The starting design was a 115-residue nanobody that sat with all three CDR loops against a largely helical patch of a CRM domain-containing protein from Ignicoccus.

Target sequence: MKELRGRLSQMKPTVHIGKNGLSEAVLNEIKRQLRDKGYVKVKIEKSVIRILEYDRKDVAREVAERLGAELLDVRGRTFVLVDNKKGISLDALVPKKRKRR

Starting nanobody: QVQLQESGGGLVQAGGSLRLSCAVSGISASKVIHYWYRQAPGKQRELVAIIKPRGSTEYADSAKGRFTISRDNTKNTVYLQMDNLKPEDTAVYYCNAEGPLGSYWGQGTQVTVSS

Every structure and outcome described here was a computed prediction, plausible but never checked by experiment. Residues were numbered sequentially along each chain, not by an antibody scheme.

CDR2 gripped the target around Glu53, while CDR1 reached its Leu52, Tyr54 and Asp58. CDR3 ran from target Tyr54 along the helix bearing Glu62 and Arg66.

The first variant, K31R+P53G, changed the CDR1 lysine that formed a salt bridge with target Asp58 and the CDR2 proline that rested on target Glu53 and Tyr54. Predicted affinity was far lower, and no reliable pose emerged. Since arginine kept the charge, a loop loosened by glycine was a plausible but unproven cause.

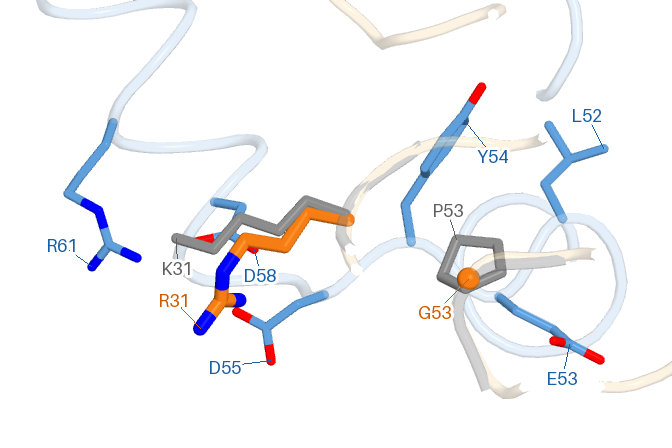
K31R+P53G is laid onto the earlier pose near target Glu53, Tyr54 and Asp58, with old side chains gray, new ones orange and target residues blue. Each close-up shows one of several predicted models, with close polar atoms joined by dashes; the discussion ignores those that don't recur across predictions.

I33E+R54N replaced an isoleucine lying against target Leu52 and Tyr54, and an arginine hydrogen-bonded to target Glu53 and the Ile49 backbone. This pair gave much lower predicted affinity and no settled placement. Burying a charge or shortening the arginine could each have been responsible.

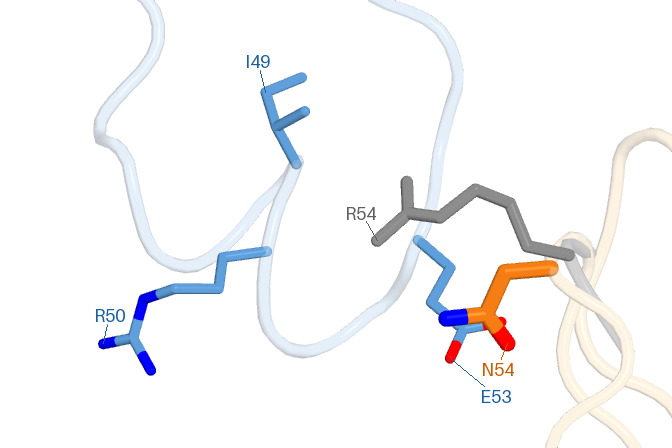
R54N is overlaid on the earlier pose beside target Ile49, Arg50 and Glu53.

In K52R+L101Y, the old CDR2 lysine had bonded to the backbone of target Ile51, and the CDR3 leucine had touched target Leu22, Glu62 and Arg66. Predicted affinity fell steeply. The pose was uncertain, perhaps because tyrosine was too bulky for the leucine's niche.

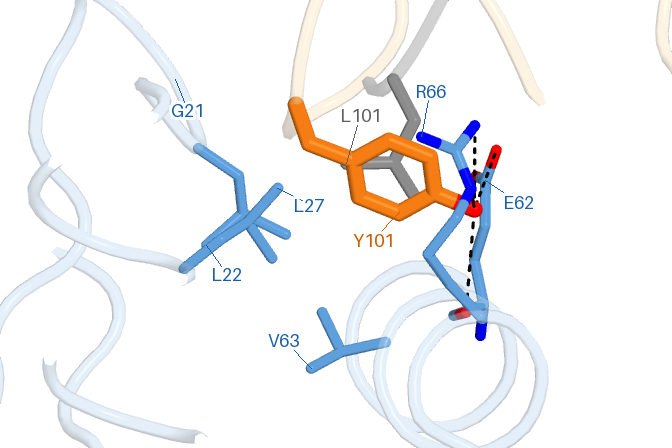
L101Y is shown among target Leu22, Leu27, Glu62 and Arg66.

P53F+R54K altered neighbouring CDR2 residues that both leaned on target Glu53. The result was far lower predicted affinity, without a dependable pose. The loop may have missed proline's rigidity, arginine's reach to the target backbone, or both.

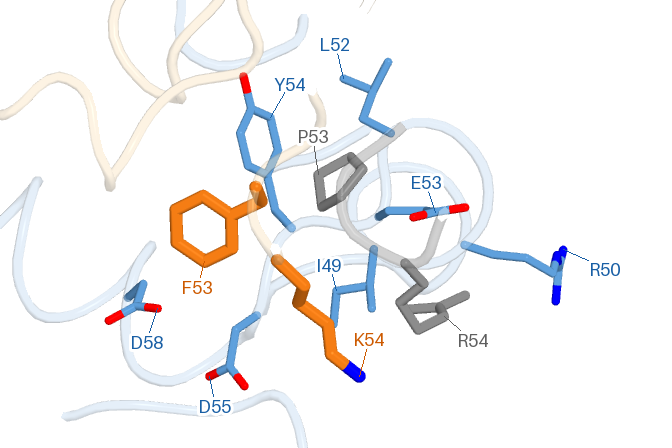
P53F+R54K appears beside target Ile49, Glu53 and Tyr54.

P53G+L101W exchanged the proline over target Glu53 and Tyr54 and the leucine beside target Leu22. Predicted affinity was much lower, and the nanobody could not be placed with confidence. Added flexibility in CDR2 and a large ring in CDR3 were both possible causes.

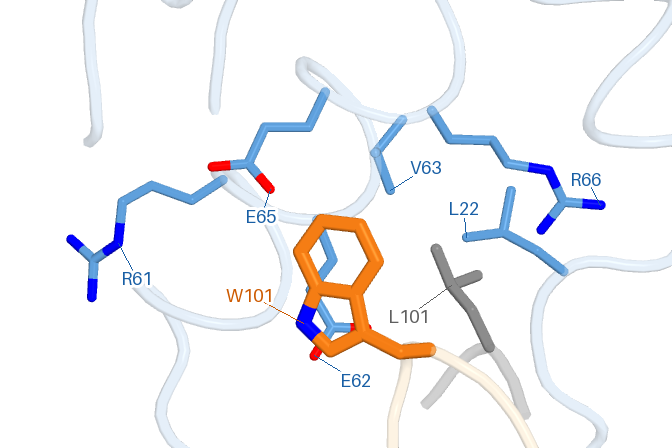
L101W is superimposed on the earlier pose near target Leu22, Glu62 and Arg66.

G99H+L101Y put rings in place of a glycine whose backbone bonded to target Tyr54 and the leucine against target Glu62 and Arg66. Predicted affinity dropped sharply, leaving no clear pose. The two larger side chains may have crowded CDR3 off the helix.

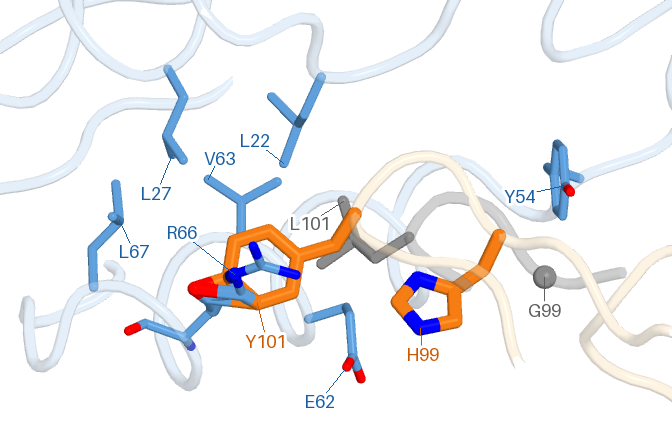
G99H+L101Y is drawn with target Leu22, Tyr54, Glu62 and Arg66.

V32A+L101I trimmed a CDR1 valine that only grazed target Tyr54 and reshaped the leucine touching target Leu22, Glu62 and Arg66. Predicted affinity was far higher, and this variant became the current lead. Binder Ala32 still only grazed the tyrosine, but Ile101 kept the leucine's partners and added target Leu27 and Val63. Branching closer to the backbone apparently suited this hydrophobic recess.

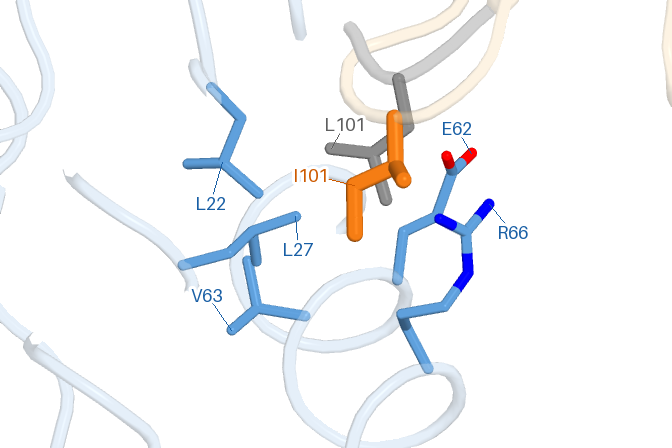
L101I is shown among target Leu22, Leu27, Glu62, Val63 and Arg66.

I101L reversed the swap that had reached target Leu27 and Val63, leaving binder Ala32 in place. Against the current lead, predicted affinity was far lower. Leucine gained a backbone hydrogen bond to target Arg66 but lost both hydrophobic contacts, and a backbone bond from binder Gly55 to target Glu53 also disappeared. This isolated the value of isoleucine and, as the two residues were isomers, pointed to shape.

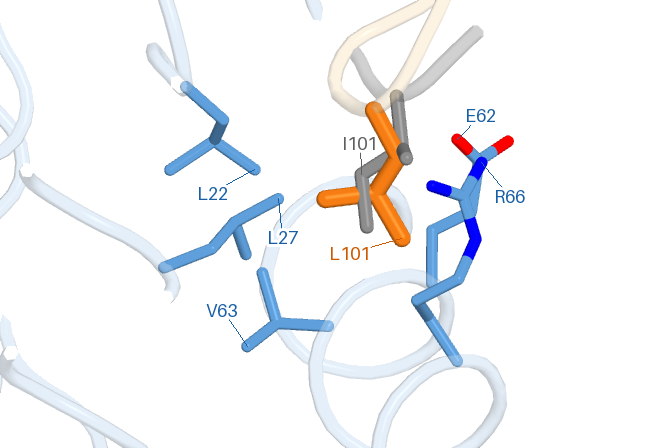
I101L appears with target Leu22, Leu27, Val63 and Arg66.

K52R+G99L changed the lysine bonded to the target's Ile51 backbone and the glycine bonded to its Tyr54. Predicted affinity was about the same, so neither swap was kept. Both hydrogen bonds vanished, while binder Arg52 lay against target Leu52 and Glu53, and binder Leu99 brushed target Tyr54 and Glu62. The new packing may have offset the lost bonds.

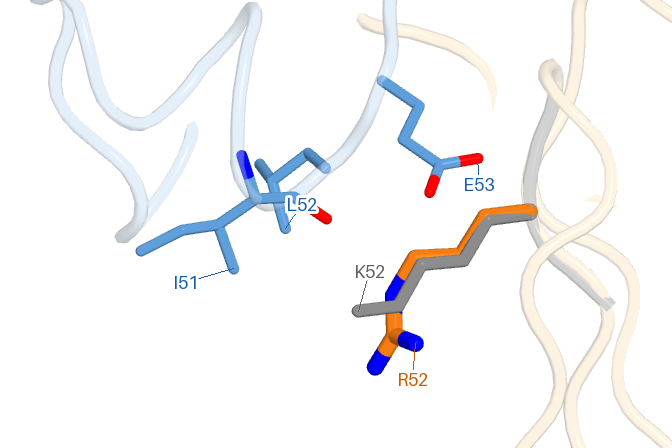
K52R is drawn beside target Ile51, Leu52 and Glu53.

I33W+P100K replaced two residues touching target Tyr54, of which the proline also met target Val59 and Glu62. Much lower predicted affinity followed, with no trustworthy pose. The packing around the tyrosine probably could not absorb the added bulk, the charge, or both.

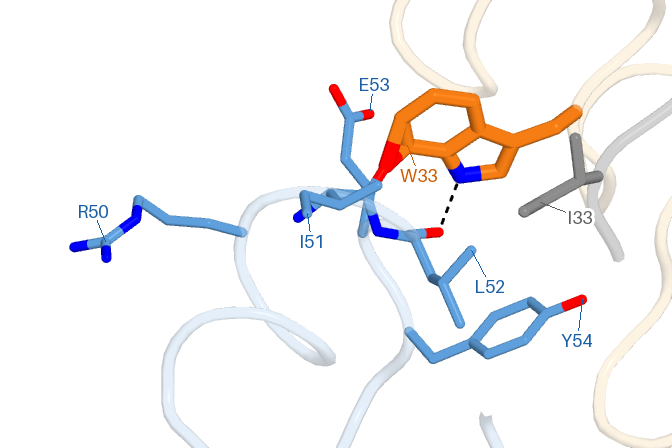
I33W is shown near target Leu52, Glu53 and Tyr54.

R54N alone shortened the side chain that bonded to the backbone of target Ile49. Predicted affinity was far lower, and the placement became uncertain. This showed that binder Arg54 mattered in itself, likely because asparagine could neither span that distance nor offer positive charge near target Glu53.

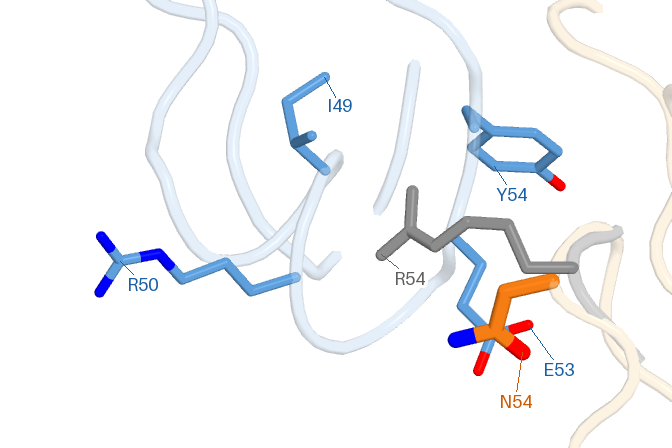
R54N is laid onto the earlier pose beside target Ile49, Glu53 and Tyr54.

P53L+S56I swapped the proline resting on target Glu53 and the serine hydrogen-bonded to it. The variant had much lower predicted affinity and no convincing pose. Two greasy side chains presumably made poor neighbours for the carboxylate.

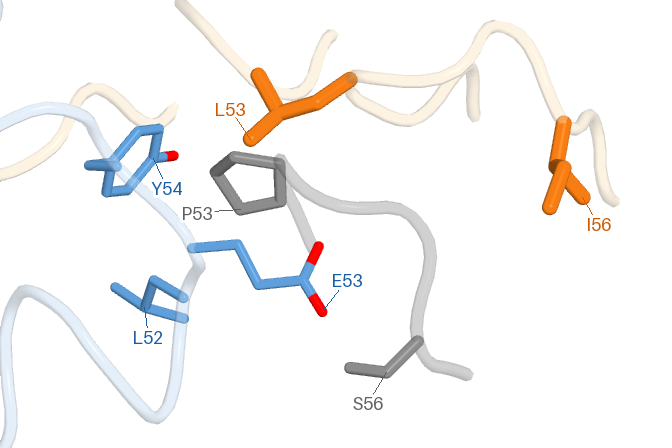
P53L+S56I appears with target Leu52, Glu53 and Tyr54.

P53A+P100L removed a proline each from CDR2 and CDR3, both in contact with target Tyr54. Predicted affinity fell far below that of the current lead, and the pose was unresolved. Either ring may have been holding its loop in shape.

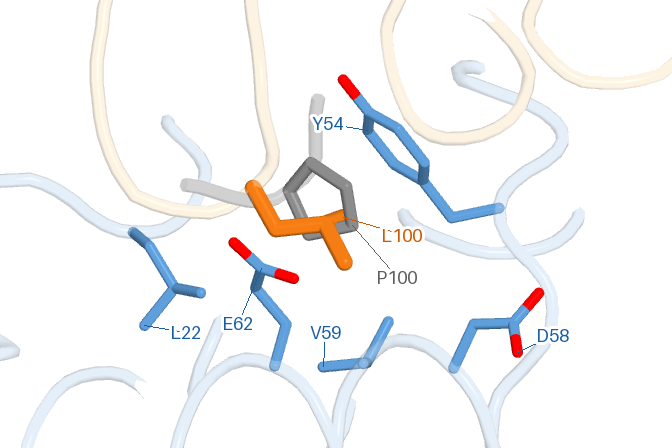
P100L is drawn near target Tyr54, Val59 and Glu62.

E98K reversed the charge of a CDR3 residue whose backbone bonded to target Tyr54. Predicted affinity was higher, and the swap joined the current lead. Lysine made the same bond, so the contacts did not explain the gain. Longer-range attraction to the target's Glu53, Asp58 and Glu62 was one possibility.

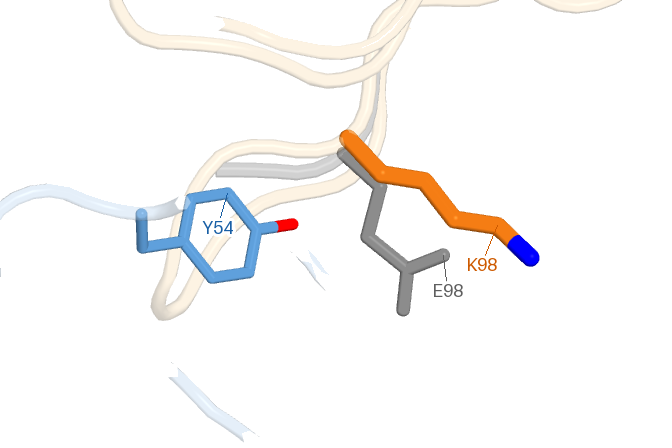
E98K is shown beside target Tyr54.

G99K+G102A gave side chains to two CDR3 glycines, the first bonded to target Tyr54 and the second lacking a lasting contact. With predicted affinity higher, both swaps were carried forward. Binder Lys99 kept the backbone bond and lay against target Glu62, which also gained hydrogen bonds from the backbones of binder Ile101 and Ala102. A stiffer, more positive loop may have settled around the glutamate, though neither swap was tested alone.

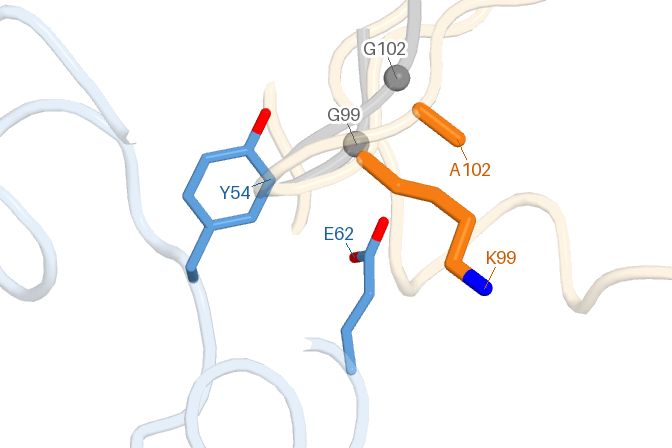
G99K+G102A appears with target Tyr54 and Glu62.

S56I removed the CDR2 hydroxyl that bonded to target Glu53. Predicted affinity was much lower. Isoleucine merely rested against that glutamate, and although binder Lys99 gained a salt bridge to target Glu62, it lost its backbone bond to target Tyr54. Binder Ile101 and Ala102 lost theirs to target Glu62, suggesting that the serine helped position the whole interface.

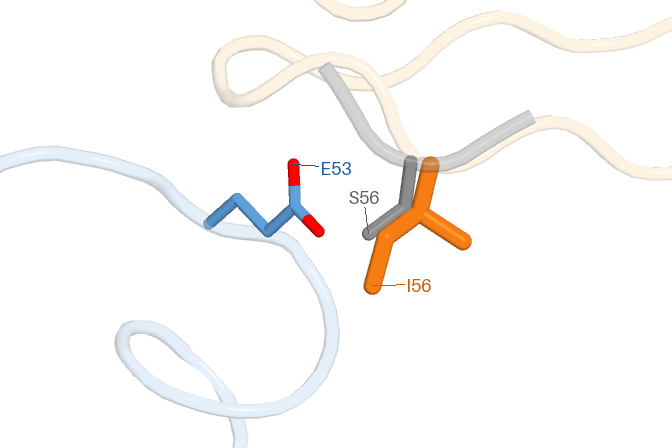
S56I is drawn next to target Glu53.

I33M+P53S changed the isoleucine on target Leu52 and Tyr54 and the proline on target Glu53 and Tyr54. Predicted affinity came out far lower, with no firm placement. More flexible residues may have blurred a close fit.

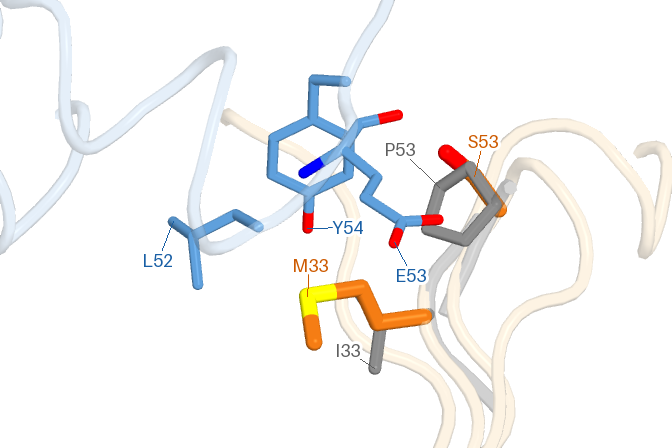
I33M+P53S is shown with target Leu52, Glu53 and Tyr54.

P53Y+I101K replaced the same proline and the isoleucine then touching target Leu27, Glu62, Val63 and Arg66. A large drop in predicted affinity resulted, and no reliable pose was found. Lysine probably suited the hydrophobic recess poorly, particularly beside target Arg66, though losing the proline could also have contributed.

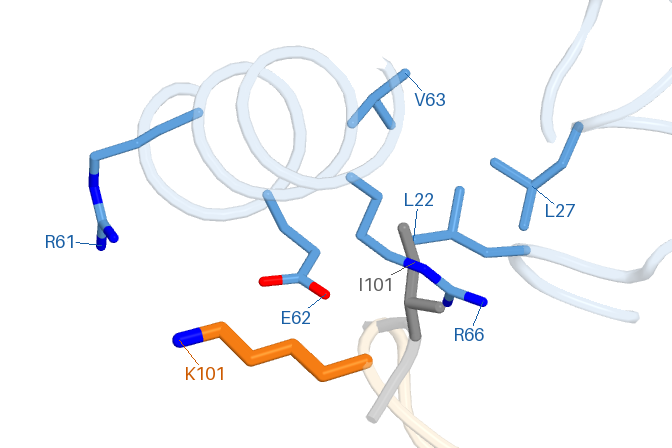
I101K appears among target Leu27, Glu62, Val63 and Arg66.

The best design overall was V32A+E98K+G99K+L101I+G102A, which had a confidently modelled interface and far higher predicted affinity than the start.

Final nanobody: QVQLQESGGGLVQAGGSLRLSCAVSGISASKAIHYWYRQAPGKQRELVAIIKPRGSTEYADSAKGRFTISRDNTKNTVYLQMDNLKPEDTAVYYCNAKKPIASYWGQGTQVTVSS

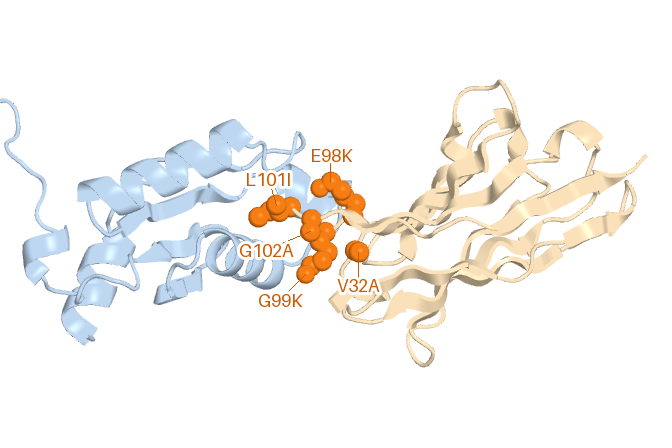
The whole final complex is shown with the target pale blue, the binder pale orange and side chains that differ from the start as orange spheres.

The predictions favored a binder that left CDR2 intact around target Glu53, with long, positive Arg54 and small, hydrogen-bonding Ser56. In CDR3 they favored branched, hydrophobic Ile101 against target Leu27 and Val63, lysine over glutamate at binder position 98, and the binder pair Lys99 and Ala102 at target Glu62. Binder Ile33, Pro53 and Pro100 supplied compact packing around target Tyr54, and binder Lys31 paired with target Asp58, although none of these four was changed alone. Binder Lys52 appeared more tolerant, accepting arginine in one pairing.

The clearest swaps to avoid were R54N, S56I and I101L. On the less direct evidence of paired swaps, the predictions also disfavored replacing Ile33 or either interface proline in the binder, or putting an aromatic or lysine side chain at its position 101.